Mutating a helical minibinder against a Nitrospirales porin

A tryptophan on a beta strand, offering its broad indole ring as a packing surface, was the most distinctive residue of this site on a porin family protein from Nitrospirales.

Target sequence: MKVSGKGLKKVSWLGTVSALVFGFSMVHSPVAAADSIFSQKISKGDFSIGGRAMYYDPIGGDDSWYGGAQARWYLNDVFALEGSMDYRKNDYGSTTAKTFPLQLSGLVYLLPGKRLSPYLIGGGGWYYTDVDGPNNYSDAQQRFGLHGGAGLQLMVNQNWSIDGSYRWVWLERIHSKDQSGNSVSFHDEGHMVTIGLNYHF

Starting minibinder, 76 residues: SEARRRNLESARAVLEFFRRMAYEWLGRRRAARAERNPGPEELALDLREDGAIEGFARANEAIMAVVDEMLEALDQ

Predicted starting complex, target first:
Amino acid sequence: MKVSGKGLKKVSWLGTVSALVFGFSMVHSPVAAADSIFSQKISKGDFSIGGRAMYYDPIGGDDSWYGGAQARWYLNDVFALEGSMDYRKNDYGSTTAKTFPLQLSGLVYLLPGKRLSPYLIGGGGWYYTDVDGPNNYSDAQQRFGLHGGAGLQLMVNQNWSIDGSYRWVWLERIHSKDQSGNSVSFHDEGHMVTIGLNYHF
Amino acid sequence: SEARRRNLESARAVLEFFRRMAYEWLGRRRAARAERNPGPEELALDLREDGAIEGFARANEAIMAVVDEMLEALDQ
Repeated sequence: MKVSGKGLKKVSWLGTVSALVFGFSMVHSPVAAADSIFSQKISKGDFSIGGRAMYYDPIGGDDSWYGGAQARWYLNDVFALEGSMDYRKNDYGSTTAKTFPLQLSGLVYLLPGKRLSPYLIGGGGWYYTDVDGPNNYSDAQQRFGLHGGAGLQLMVNQNWSIDGSYRWVWLERIHSKDQSGNSVSFHDEGHMVTIGLNYHF
Repeated sequence: SEARRRNLESARAVLEFFRRMAYEWLGRRRAARAERNPGPEELALDLREDGAIEGFARANEAIMAVVDEMLEALDQ
């Protein structure tokens, strides 16, 4: 009996999601809220800039870790806007796509003003994409994409935070050619995980 | 405060800019699709993609409405 990589990935993914949901539920209990870091308050300034590691697992291609930069504008304790740019490269059969996302996101912090807060995130952007296919096929494509998900931010002190997020990403298909020169397209929707370090001012 | 008002107004302008760009992108897609003349299956996929882009524009409009309510609250 061989239950190779697929079974392990499924168990690992479900365990990860369950741990995040359980952790969120435990933090919101009345006992935890009385003495937890969720009850501590902190000021974090109007802006942050940071770097992030970014994991992307597209439905039709190989997963990978790359990264980028994020900048946030905290409009009040609840709402922030984020601009971000990243790099990733993924293979889709005989096609390779190098993608440079430029995203705008809205963030809604669920425990505003607290040192540790979950947030909801959603937005969209433009994905500059450099496509290389078989027989020296090459193309540059601008693609529009949407994303939505959730994250968790911890203010280490007034000037530094770390955060992690999960988001589902939908974006326009990648267009390429096959070995015979026929037009093909690939779905590039997938799961995105980020781990970021931010400087606040 | 005046600083918070300026920030909200600037954020609203950014949201409006991206809303406008989404509608302009939809226009470019329609023009390109007219030249490409896709078959029925490719057309269906293209139209679903159009729907997602329009949804982004509508989400920006909804967020702008929330920002407008926050600006109104500052006047109280």

Every structure and effect on binding described here came from computation rather than experiment.

That target tryptophan, Trp126, initially lay against Met21 and Trp25 of the binder's first helix. The second helix met the target's Phe144, Leu146 and Trp170, and placed acidic side chains around its Arg173. Each step made one mutation in the current lead, the best binder up to that point.

Step 1. Glutamate 49, in the second helix, was mutated to aspartate. It had rested against the target's Trp170, Glu172 and Arg173, forming a salt bridge and a backbone hydrogen bond with Arg173 despite the like charge of Glu172. The mutation was predicted to impair binding severely. The variant could not be placed reliably; aspartate may have been too short to preserve those bonds.

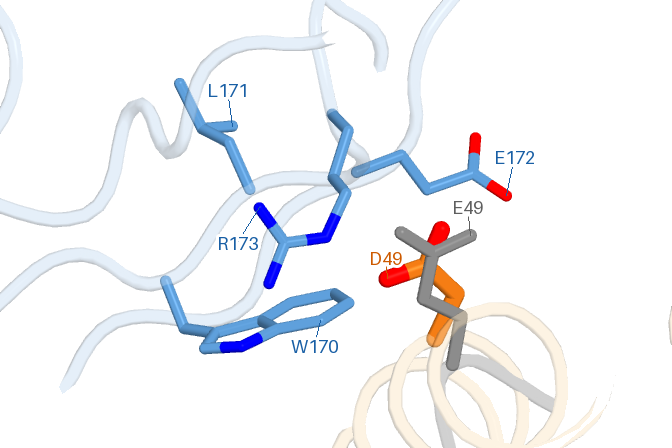
Glutamate 49 (gray) to aspartate (orange), with the target's Trp170, Leu171, Glu172 and Arg173 in blue. Throughout, dashed lines are the polar contacts of just the one model drawn; the discussion ignores those that don't recur across predictions.

Step 2. Asparagine 37, a loop residue without lasting target contact, became glycine. This was predicted to strengthen binding greatly, and the variant became the current lead. Glycine also stayed off the target, but the binder shifted: its Arg4 and Asn7 hydrogen-bonded to the target backbone at Leu75 and Asp46, respectively. Binder Trp25 left target Phe144, and binder Glu42 lost its salt bridge to target Arg173. Glycine's backbone freedom may have let the helices settle differently.

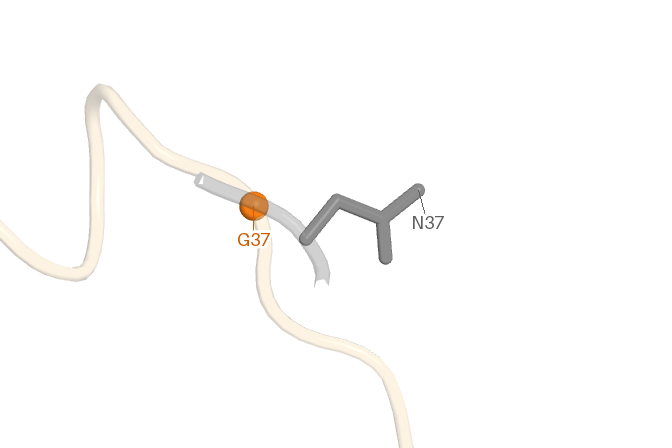
Asparagine 37 to glycine, with no target residue near enough to draw.

Step 3. Phenylalanine 17, which grazed the target's Leu102 from the first helix, was changed to tryptophan. Binding was predicted to weaken sharply. No dependable model of the complex emerged, so crowding by the larger ring remained only a possible cause.

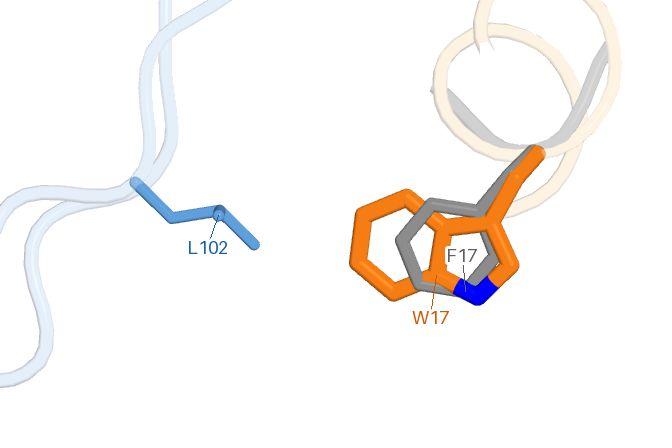
Phenylalanine 17 to tryptophan, overlaid on the earlier pose beside the target's Leu102.

Step 4. In the second helix, alanine 59, which had no persistent partner on the target, was mutated to valine. The mutation was predicted to improve binding and joined Gly37 in the current lead. Valine found no partner either, so contacts did not explain the gain, although its extra bulk might have firmed the binder's own packing.

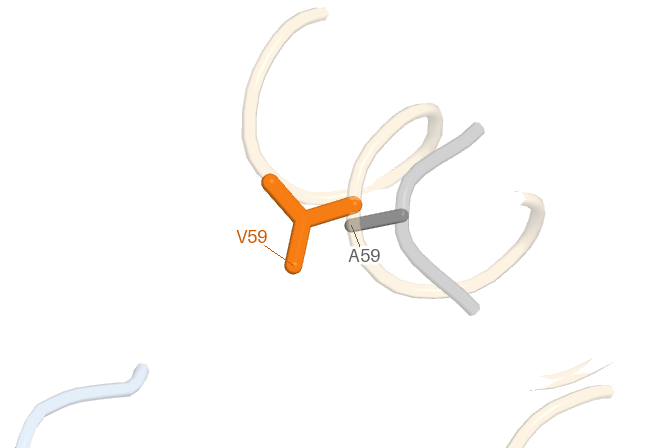
Alanine 59 to valine, with no target residue in drawing range.

Step 5. Alanine 3, near the start of the first helix and not regularly touching the target, became arginine. This was predicted to impair binding greatly. The arginine did not engage the target, but the binder moved, bringing its Val14, Trp25 and Arg29 against the target's Leu81, Phe144 and Glu172, respectively. The hydrogen bonds from binder Arg4 and Asn7 disappeared, a loss that the new packing apparently could not offset.

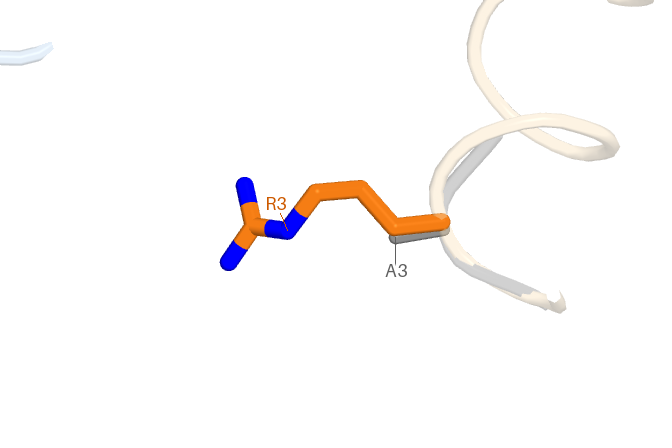
Alanine 3 to arginine, with the old binder overlaid on the new pose and no target residue nearby.

Step 6. Phenylalanine 56 of the second helix was mutated to tryptophan. Its ring had covered the target's Gly123, Gly124, Trp126 and Phe144. The exchange was predicted to weaken binding. Tryptophan gave up Gly123, kept the others and reached the target's Leu104, Gly125 and Leu146. Strand glycines leave room for a ring to lie near the backbone, and phenylalanine perhaps fitted that space better despite its smaller footprint.

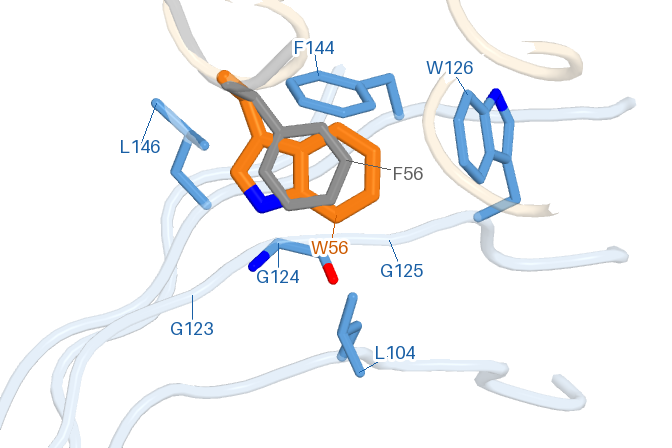
Phenylalanine 56 to tryptophan, among the target's Leu104, Gly123 to Trp126, Phe144 and Leu146.

Step 7. Glutamate 42, early in the second helix and by now disengaged from the target, was changed to proline. Predicted binding was much impaired. Proline made no lasting contact, although the neighbouring Glu41 gained a salt bridge to the target's Arg173. Lacking an amide hydrogen and restricting the backbone, proline may have disturbed the start of the helix.

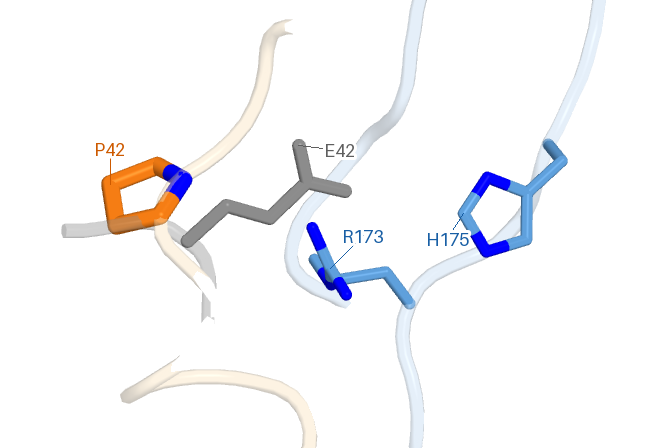
Glutamate 42 to proline, with the target's Arg173 and His175.

Step 8. Phenylalanine 18 became isoleucine. From the first helix, its ring had nestled among the target's Leu102, Gln103, Leu104 and Trp126. The mutation was predicted to weaken binding drastically, and the binder's position became uncertain. A branched aliphatic side chain probably could not replace a flat ring across this patch.

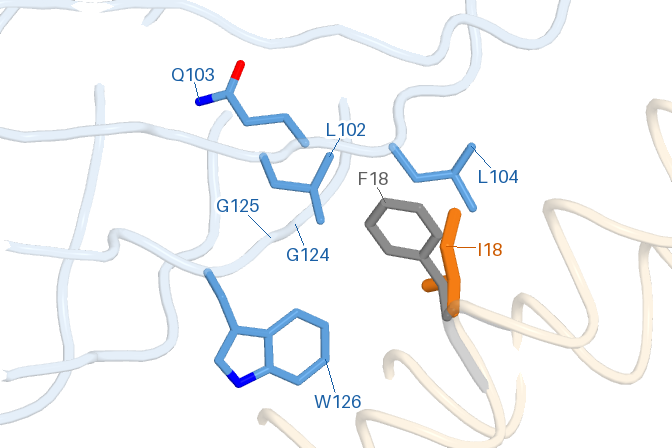
Phenylalanine 18 to isoleucine, overlaid on the earlier pose with the target's Leu102 to Leu104 and Gly124 to Trp126.

Step 9. Arginine 36, which ended the first helix without any stable hold on the target, was mutated to serine. This was predicted to impair binding heavily. Serine also stayed free, while a shift brought binder Val14, Phe17 and Met21 onto target Leu81, Leu104 and Phe144, respectively. The hydrogen bonds from binder Arg4 and Asn7 were lost, suggesting that the region beside the loop influenced how the whole helix lay.

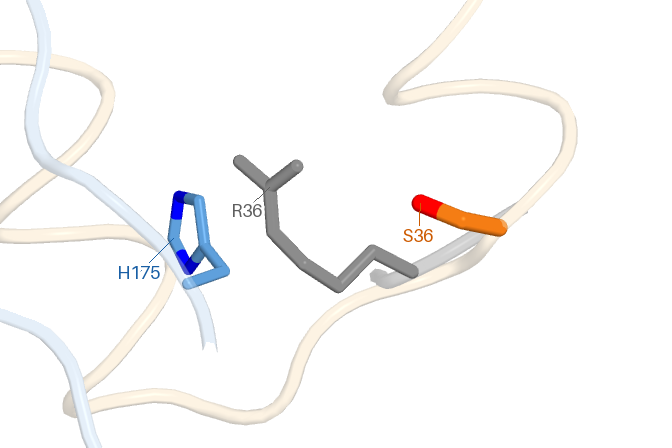
Arginine 36 to serine, with the target's His175.

Step 10. Valine 67, lightly brushing the target's Leu75 from the second helix, was changed to methionine. The variant was predicted to bind far more weakly. Methionine lost that contact and the binder slid, gaining packing on the target's Leu81, Leu104 and Phe144 but losing the bonds from its own Arg4 and Asn7. The longer side chain may have been too bulky for the previous arrangement.

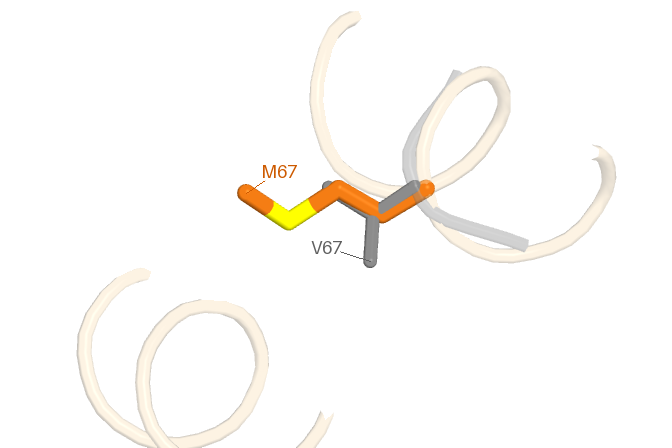
Valine 67 to methionine, with the old binder overlaid on the new pose and no target residue nearby.

Step 11. Leucine 45, a second-helix residue no longer in regular contact with the target, became glutamate. Binding was predicted to be strongly impaired. The glutamate lay against the target's Arg173 without a salt bridge, and the binder adopted a different pose. Exchanging a hydrophobic side chain for a charge may have favored a poorer orientation.

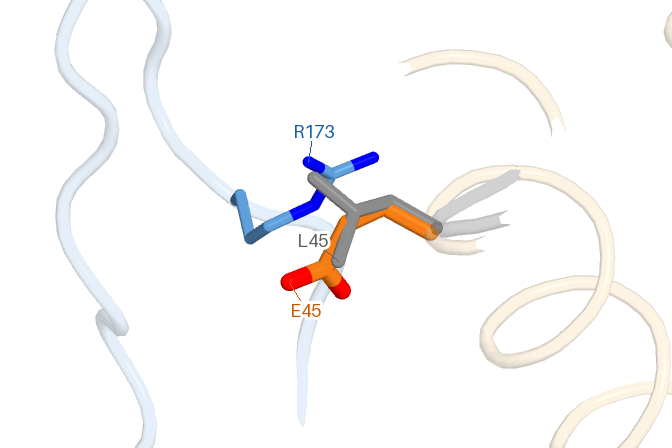
Leucine 45 to glutamate beside the target's Arg173, with the old binder overlaid on the new pose.

Step 12. Alanine 11 of the first helix, seated against the target's Trp73, was mutated to valine. This was predicted to weaken binding substantially. Valine merely skimmed the target's Leu75. The displaced binder gained packing on target Phe144 and a salt bridge to target Arg173, but its Arg4 and Asn7 lost their hydrogen bonds. The close approach to Trp73 probably left room for little more than a methyl group.

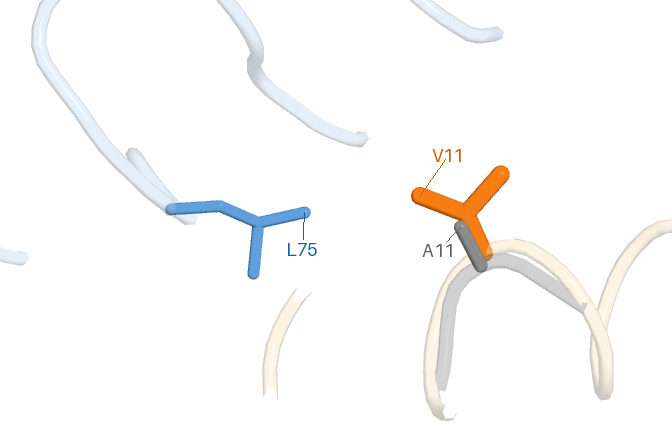
Alanine 11 to valine beside the target's Leu75, with the old binder overlaid on the new pose.

Step 13. Valine 67, with its glancing contact to the target's Leu75, was changed to phenylalanine. The mutation was predicted to impair binding severely. The ring found no stable partner, and the binder shifted, adding contacts with the target's Trp73, Gly124 and Arg173 while its Arg4 and Asn7 let go. As with methionine, excess size was a plausible cause.

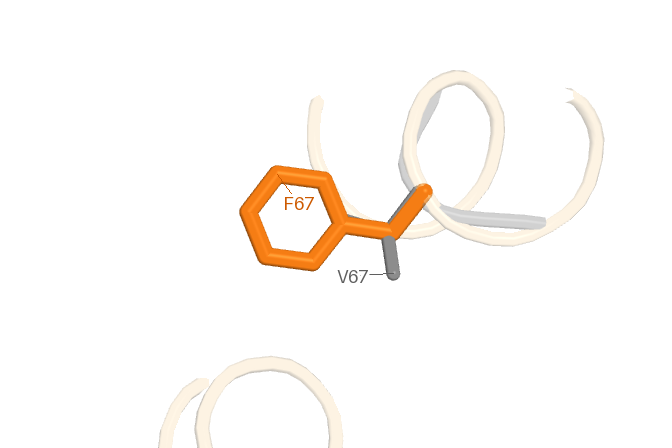
Valine 67 to phenylalanine, with the old binder overlaid on the new pose and no target residue nearby.

Step 14. Phenylalanine 18, lying across the target's Leu102, Gln103, Leu104 and Trp126, was mutated to methionine. Predicted binding weakened greatly. Methionine retained only Leu104 and added the target's Gly124. The binder moved, picking up packing elsewhere but forfeiting the hydrogen bonds of its Arg4 and Asn7. A flexible hydrophobic chain seemed unable to span the patch as the ring had.

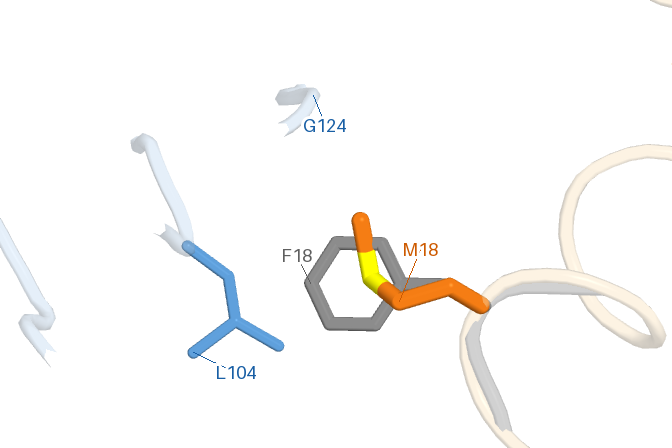
Phenylalanine 18 to methionine near the target's Leu104 and Gly124, with the old binder overlaid on the new pose.

Step 15. Tryptophan 25, which leaned on the target's Trp126 and Gln142 from the first helix, became serine. This was predicted to strengthen binding and was carried into the current lead. Serine still touched Trp126, and after a shift, binder Met21 reached target Leu102 while binder Glu49 left target Trp170. Removing the bulky indole may have let the helix sit more comfortably against the strands.

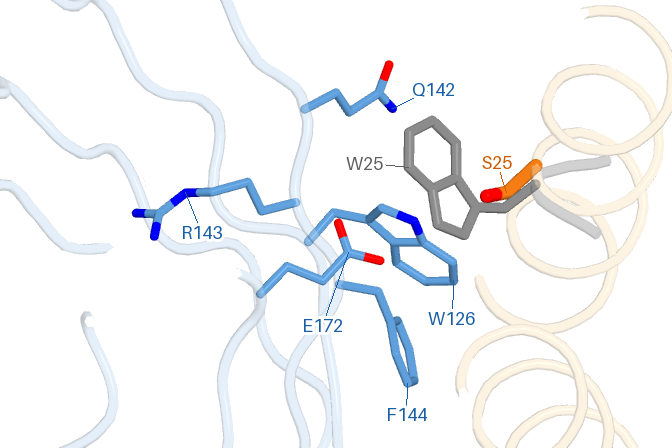
Tryptophan 25 to serine, with the target's Trp126, Gln142, Arg143, Phe144 and Glu172.

Step 16. Phenylalanine 18, still against the target's Leu102, Gln103, Leu104 and Trp126, was changed to valine. The mutation was predicted to impair binding greatly. No trustworthy placement was found; like isoleucine and methionine, valine presumably lacked the broad aromatic face that suited this patch.

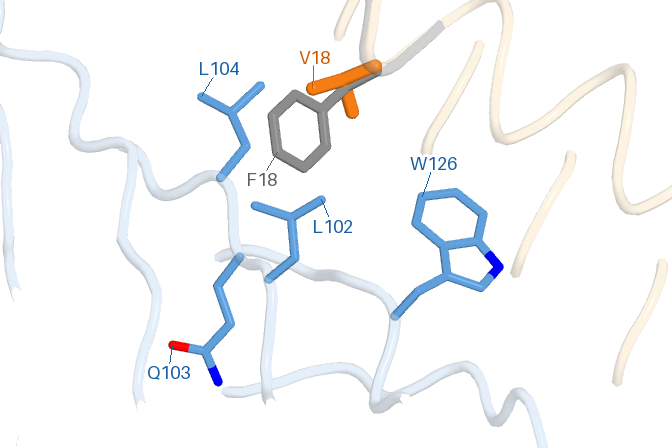
Phenylalanine 18 to valine, overlaid on the earlier pose with the target's Leu102, Gln103, Leu104 and Trp126.

The best design combined asparagine 37 to glycine, alanine 59 to valine and tryptophan 25 to serine, and was predicted to bind far more strongly than the starting binder.

Final sequence: SEARRRNLESARAVLEFFRRMAYESLGRRRAARAERGPGPEELALDLREDGAIEGFARVNEAIMAVVDEMLEALDQ

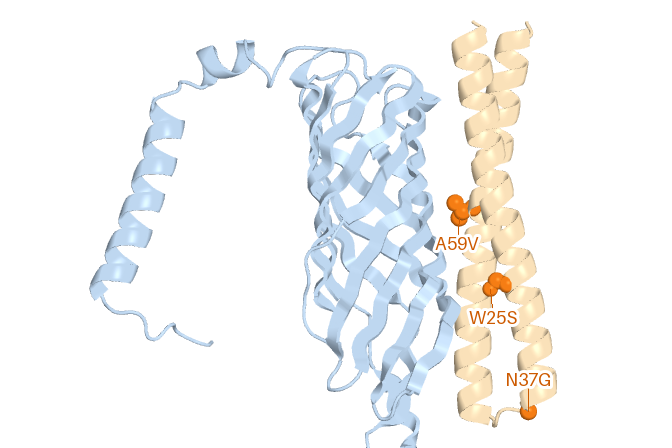
The final complex, with the target pale blue, the binder pale orange and the mutated side chains as orange spheres.

The predictions favored a binder that laid phenylalanines at positions 18 and 56 on the hydrophobic strand surface around the target's Leu104 and Trp126. Binder Met21, Ala22 and a small residue at 25 also met Trp126, while alanine at 11 fitted against target Trp73, flanked by binder Val14 and a hydrogen bond from Ser10. The binder's Leu15, Ile53, Ile63 and Met70 extended the hydrophobic face. Polar contacts lay toward either end of the first helix, where Arg4 and Asn7 bonded to the target backbone and Arg29 paired with target Glu172. Away from the interface, glycine at 37 and valine at 59 were preferred.

The predictions disfavored nonaromatic replacements at binder position 18, larger side chains at 11, 17, 56 and 67, and a shorter acid at 49, as well as arginine at 3, serine at 36, proline at 42 and glutamate at 45. Extra contacts alone were a poor guide: every shift that traded the Arg4 and Asn7 hydrogen bonds for contacts elsewhere came with much weaker predicted binding.